# Reshaping a nanobody against a bacterial carboxypeptidase regulatory-like domain-containing protein

Our target was this bacterial protein, or possibly one domain of it: MNKLLFAVVFASFLASACSSGGPVNYPVAGEVILDGKPVGNKDDAVIRFETTDNKGNTSESFVVEGKYLVKLTEGNYKVSLTWSKKTGKILKTKIAGPGQESEEIIQMIPVKYGAQSTLKRDISAKNLRHDFDLKSK

Our starting binder was this nanobody: QVQLVESGGGLVQAGGSLRLSCVVSGSISDANIMGWYRQAPGKQRELVAAITWTGSEKYVDSVKGRFTISKDNAKKTVYLQMNSLKPEDTADYFCNLRNFDGKRLEVWGQGTQVTVSS

Numbering runs sequentially along each chain, not by an antibody scheme. Every structure and effect here was predicted by computer, not measured.

The site consisted of strands and adjoining loops. The binder's CDR2 lay against target S59 through F62, while CDR1 and CDR3 formed salt bridges with target R48, D44 and K86. Each variant was built on the best design so far and compared with it, and only improvements were carried forward.

## 1. I33L and F100Y

Predicted binding under I33L and F100Y was greatly impaired. L33 still touched target D44 and F62. In CDR3, Y100 hydrogen-bonded to target E60 but left V46 and R48 as the binder shifted. Perhaps the new polar contact could not repay the lost packing.

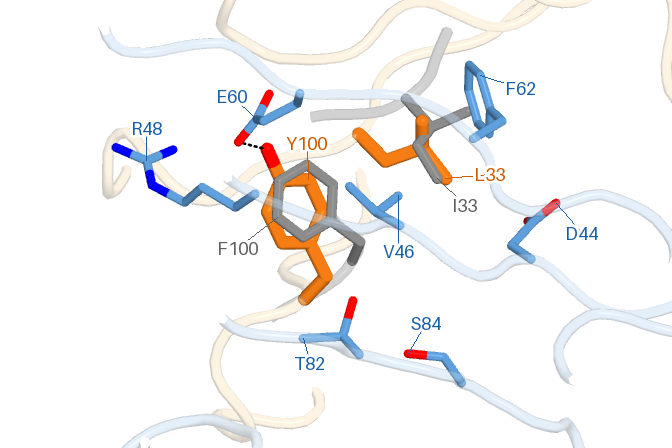
F100Y and I33L near target V46, E60 and F62, with old side chains gray, new ones orange and target residues blue. In every panel, a dashed line is a polar contact in that particular model; the text counts only contacts that most of the models share.

## 2. I51M, S56V, K58R and K103D

Together, I51M, S56V, K58R and K103D were likely a major setback. In CDR2, valine lacked the hydroxyl that had bonded to target F62's backbone, and R58 traded a salt bridge with target D44 for a bond to K42's backbone. Neither M51 nor D103 made lasting contact.

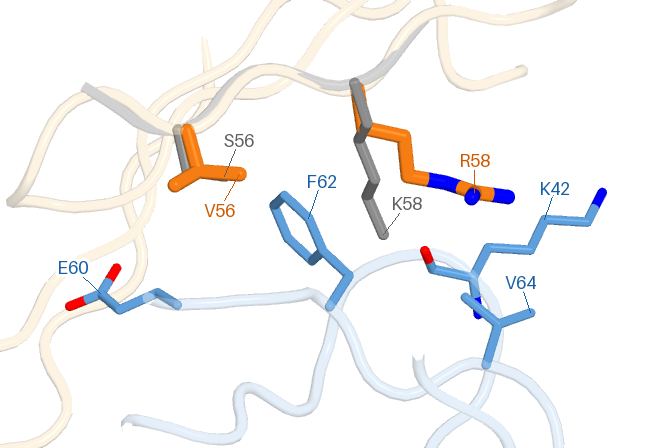
K58R and S56V near target K42, E60 and F62, with the old binder overlaid on the new pose.

## 3. S56G and L105Y

With S56G and L105Y swapped in, we got a weaker predicted binder. Y105 in CDR3 settled against target I95, but G56 gave up serine's hold on target S61 and the F62 backbone. The binder shifted, loosening its contacts with target R48.

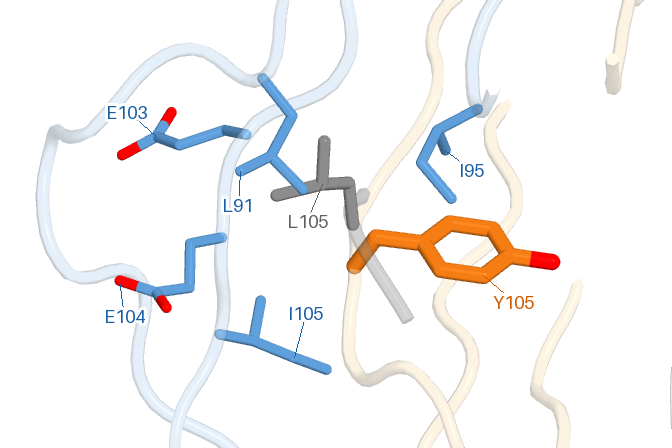
L105Y near target L91 and I95, with the old binder overlaid on the new pose.

## 4. A31R, T54F and K58I

Modelled binding improved under A31R, T54F and K58I, and all three were kept. Alanine had only grazed target R48; R31 lay along it despite their like charges and hydrogen-bonded to target S80. F54 exchanged threonine's side-chain hydrogen bonds for packing across target R48, T58 and E60, whose carbon atoms plausibly suited a ring.

I58 gave up the salt bridge to target D44 and rested against K42 and F62. The binder also shifted, bringing its framework Y37 and L47 onto target D43.

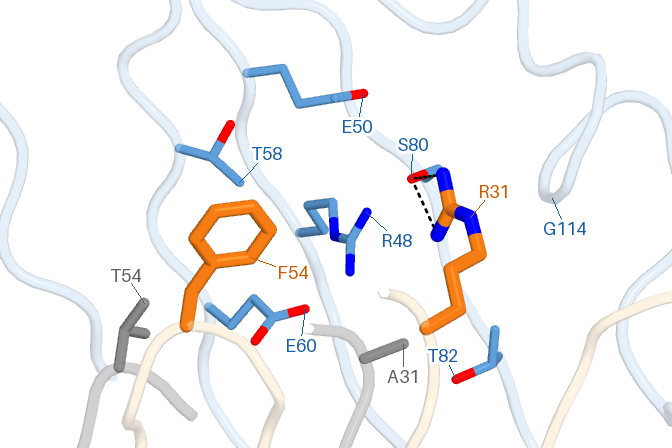
T54F and A31R among target R48, T58, E60 and S80.

## 5. I33V and R98N

The pair I33V and R98N was likely a large step backward. I33 had covered target V46 and F62, while R98 had formed a salt bridge with target D43, which neutral asparagine could not do. The nanobody adopted a different pose, near target P27 and L128.

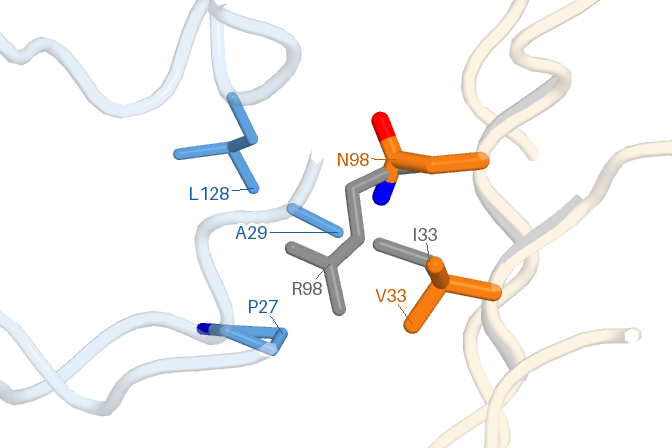
R98N and I33V near target P27 and L128, with the old binder overlaid on the new pose.

## 6. T52S and L105Y

Swapping in T52S and L105Y gave a stronger predicted binder, and both stayed. S52 retained the hydrogen bond to target E60, and Y105 covered target I95 as leucine had. The smaller serine may have let CDR2 settle, since the neighbouring W53 backbone regained its bond to target E60, but neither mutation was tested alone.

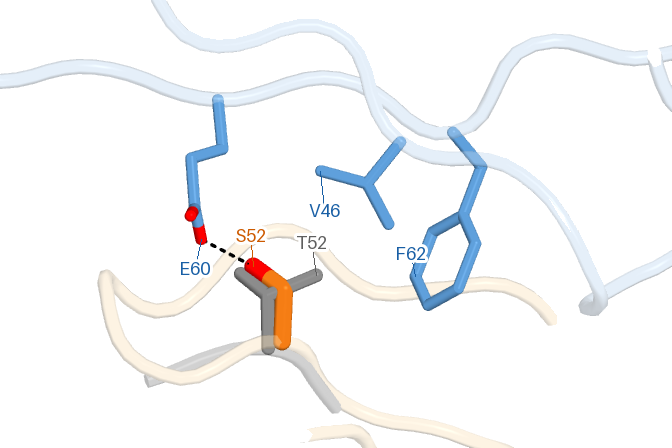
T52S beside target V46, E60 and F62.

## 7. W53F, I58V and F100T

Computed binding was roughly preserved under W53F, I58V and F100T, which were not kept. F53 still bonded to target E60 through its backbone, and V58 still met target F62. T100 lost the ring's packing on target T82, S84 and I105 but bonded to Q107 through its backbone, so gains and losses may have cancelled.

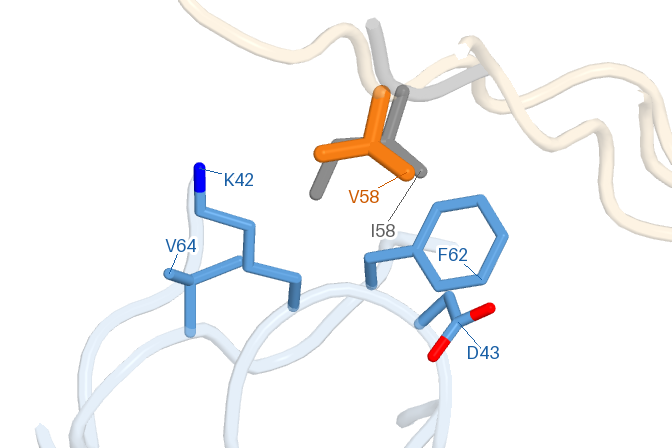
I58V beside target K42, D43 and F62.

## 8. F54Q, F100Y and E106R

Combining F54Q, F100Y and E106R was likely a severe setback. The variant could not be placed reliably, leaving us only the old contacts to reason from. Glutamine removed the ring lying across target R48, T58 and E60, and R106 reversed a charge that had paired with target K86.

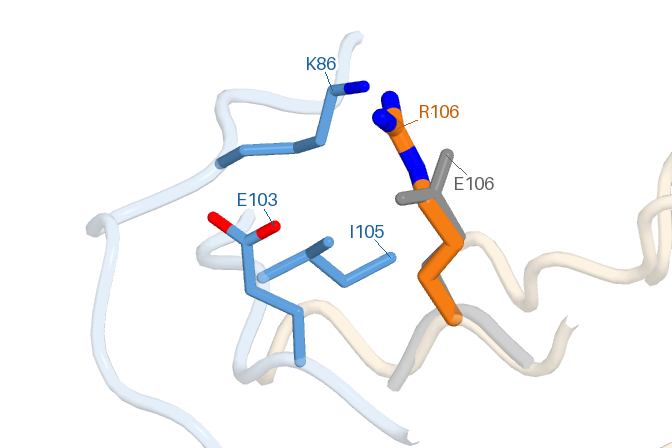
E106R near target K86 and E103, overlaid on the earlier design's pose.

## 9. D30E, R31N and I33L

With D30E, R31N and I33L, the nanobody ended up a far weaker predicted binder, its position uncertain. Within CDR1, asparagine lacked the charge behind R31's salt bridge to target E50, and leucine's different branching may have fitted target V46 and F62 poorly.

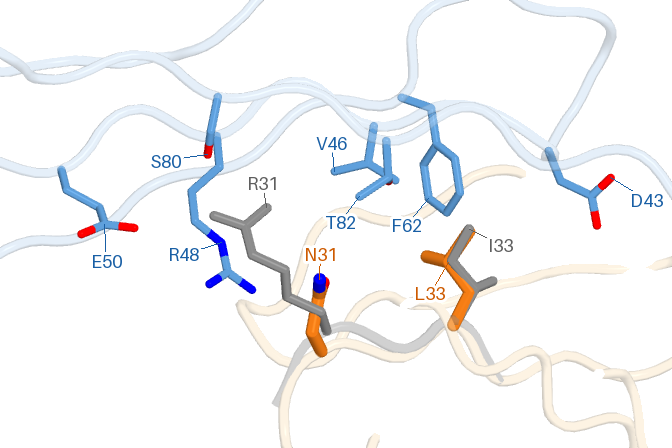
R31N and I33L near target V46, E50 and F62, overlaid on the earlier design's pose.

## 10. R31Y, I33T, F100L and Y105I

Expected binding under R31Y, I33T, F100L and Y105I fell sharply, and no dependable pose emerged. Losing arginine's charge near target E50, or putting polar threonine against target V46 and F62, could have hurt. The rings touching target T82 and I95 also disappeared, so the cause remained open.

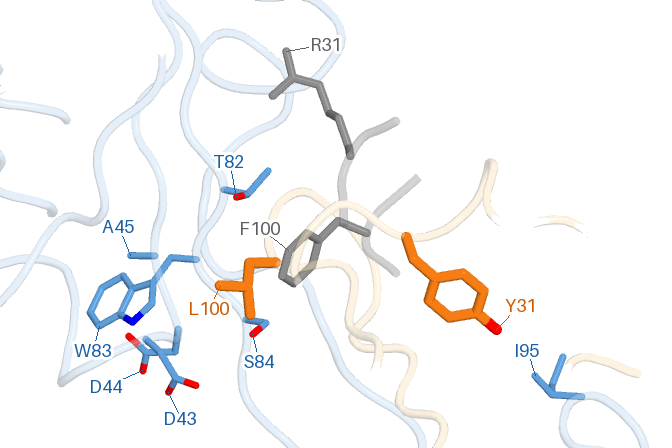
F100L and R31Y with target D44, T82 and S84, overlaid on the earlier design's pose.

## 11. R31Q, S52Y, I58L and Y105S

The set R31Q, S52Y, I58L and Y105S was likely a heavy loss, with no clear binding arrangement. Tyrosine may have been too bulky for serine's place among target V46, E60 and F62. Meanwhile, Q31 lacked a charge, and S105 offered target I95 little surface.

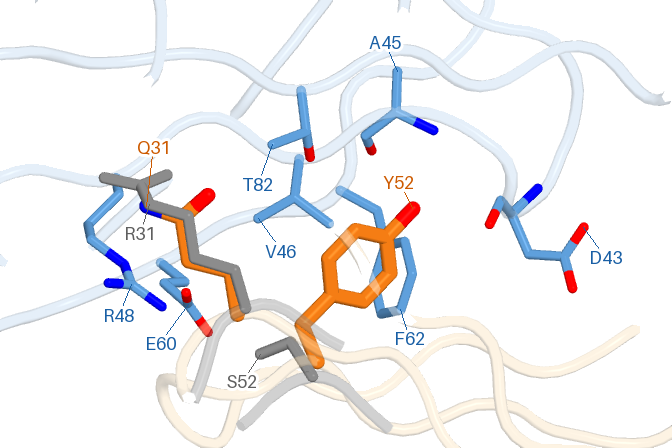
R31Q and S52Y near target V46, R48 and E60, overlaid on the earlier design's pose.

## 12. D30L and R98F

Introducing D30L and R98F left a much weaker predicted binder in a different pose. Position 30 lost its backbone bond to target R48, and F98 lay against target L128, away from D43. Replacing R98 had again coincided with relocation, suggesting that its salt bridge helped anchor the nanobody.

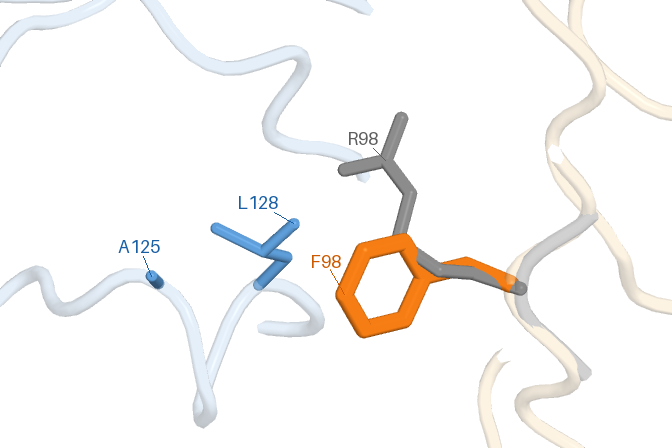
R98F near target A125 and L128, with the old binder overlaid on the new pose.

## 13. R31K, I51V, S52R and E57W

Under R31K, I51V, S52R and E57W, modelled binding was badly impaired and the pose unresolved. Binder positions 51 and 57 had only brushed target F62. More plausible causes were arginine crowding serine's niche, or lysine failing to reproduce R31's hydrogen bonding.

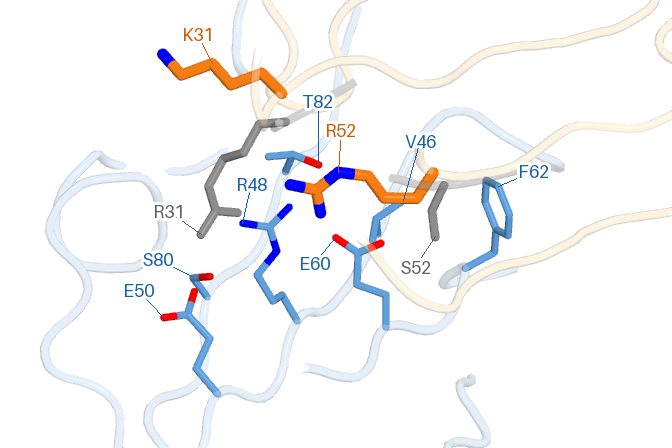
S52R and R31K near target E50, E60 and S80, overlaid on the earlier design's pose.

## 14. W53S, S56G, F100L and R104L

Together, W53S, S56G, F100L and R104L were likely an improvement, and all four were carried forward. S53 kept its backbone bond to target E60, while G56 and F54 now paired with that residue backbone to backbone. Smaller side chains may have let CDR2 fit the strand more closely.

In CDR3, L100 retained only target T82, but L104 kept arginine's contacts and added target I106, a natural hydrophobic partner. S56G and F100L had both appeared in losing variants, so their company apparently mattered.

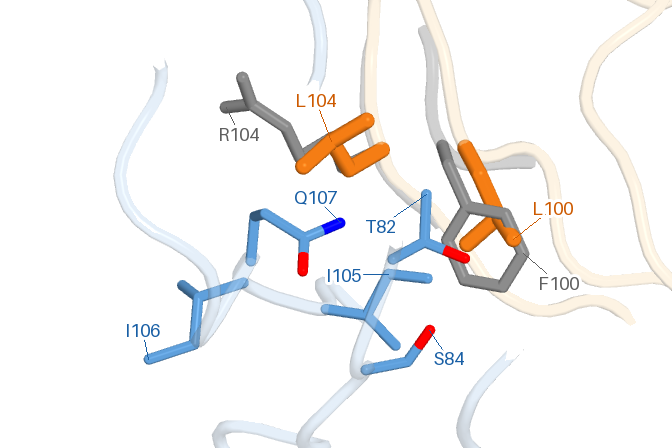
R104L and F100L beside target T82, I105, I106 and Q107.

## 15. S52G, F54I, G56R and Y105F

Swapping in S52G, F54I, G56R and Y105F produced a weaker predicted binder. I54 and F105 kept their packing partners, and R56 reached target L69's backbone. However, G52 lost its hydrogen bond to target E60, and positions 54 and 56 lost their backbone pairing with it, which may have outweighed the gain.

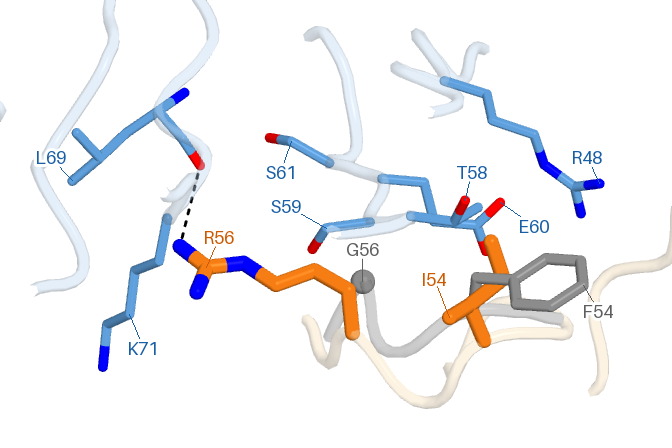
F54I and G56R near target R48, E60 and L69.

## 16. I33V, G55F and E57R

Predicted binding under I33V, G55F and E57R dropped steeply, with no trustworthy placement. Valine shortened the side chain facing target V46 and F62. Binder positions 55 and 57 had made little contact, although the CDR2 turn may have needed glycine's flexibility.

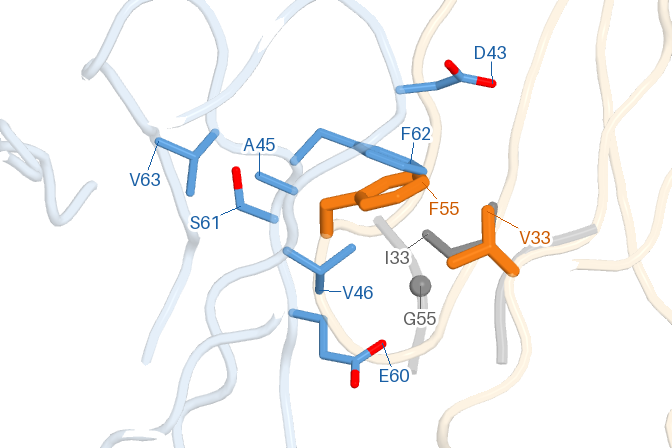
G55F and I33V near target V46, E60 and F62, overlaid on the earlier design's pose.

## What this target wants

The best design overall was variant 14, predicted to bind far better than the start. It carried A31R, T52S, W53S, T54F, S56G, K58I, F100L, R104L and L105Y.

Its sequence was: QVQLVESGGGLVQAGGSLRLSCVVSGSISDRNIMGWYRQAPGKQRELVAAISSFGGEIYVDSVKGRFTISKDNAKKTVYLQMNSLKPEDTADYFCNLRNLDGKLYEVWGQGTQVTVSS

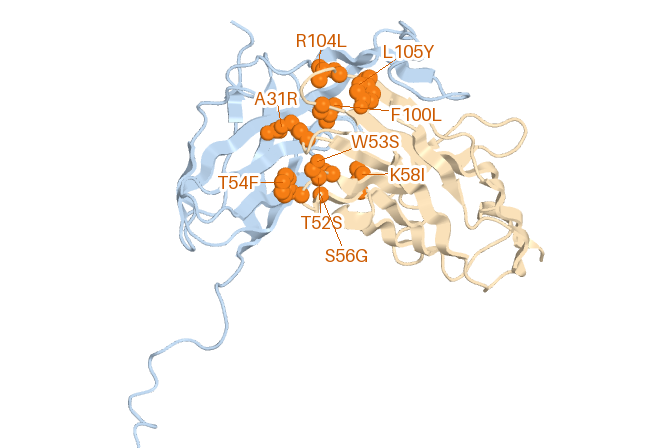
The final complex, with the target pale blue, the binder pale orange and side chains changed from the start as orange spheres.

Because mutations always came in groups, our lessons about single positions are inferences. In CDR2, the predictions favored a small hydroxyl at 52, a ring at 54, a hydrophobic residue at 58, and small residues at 53, 55 and 56, with the backbone bonding to target E60. In CDR1, they favored arginine at 31, reaching target S80, and isoleucine at 33, covering target V46 and F62.

In CDR3, they favored R98 and E106 paired with target D43 and K86, and nonpolar surface at 100, 104 and 105 against target T82, I106 and I95. The framework contributed too, with its first residues holding the target loop from T93 to Q100.

The predictions argued against bulk at binder positions 52 and 55, removing or reversing the charges at 98 and 106, and even conservative replacements of R31 or I33.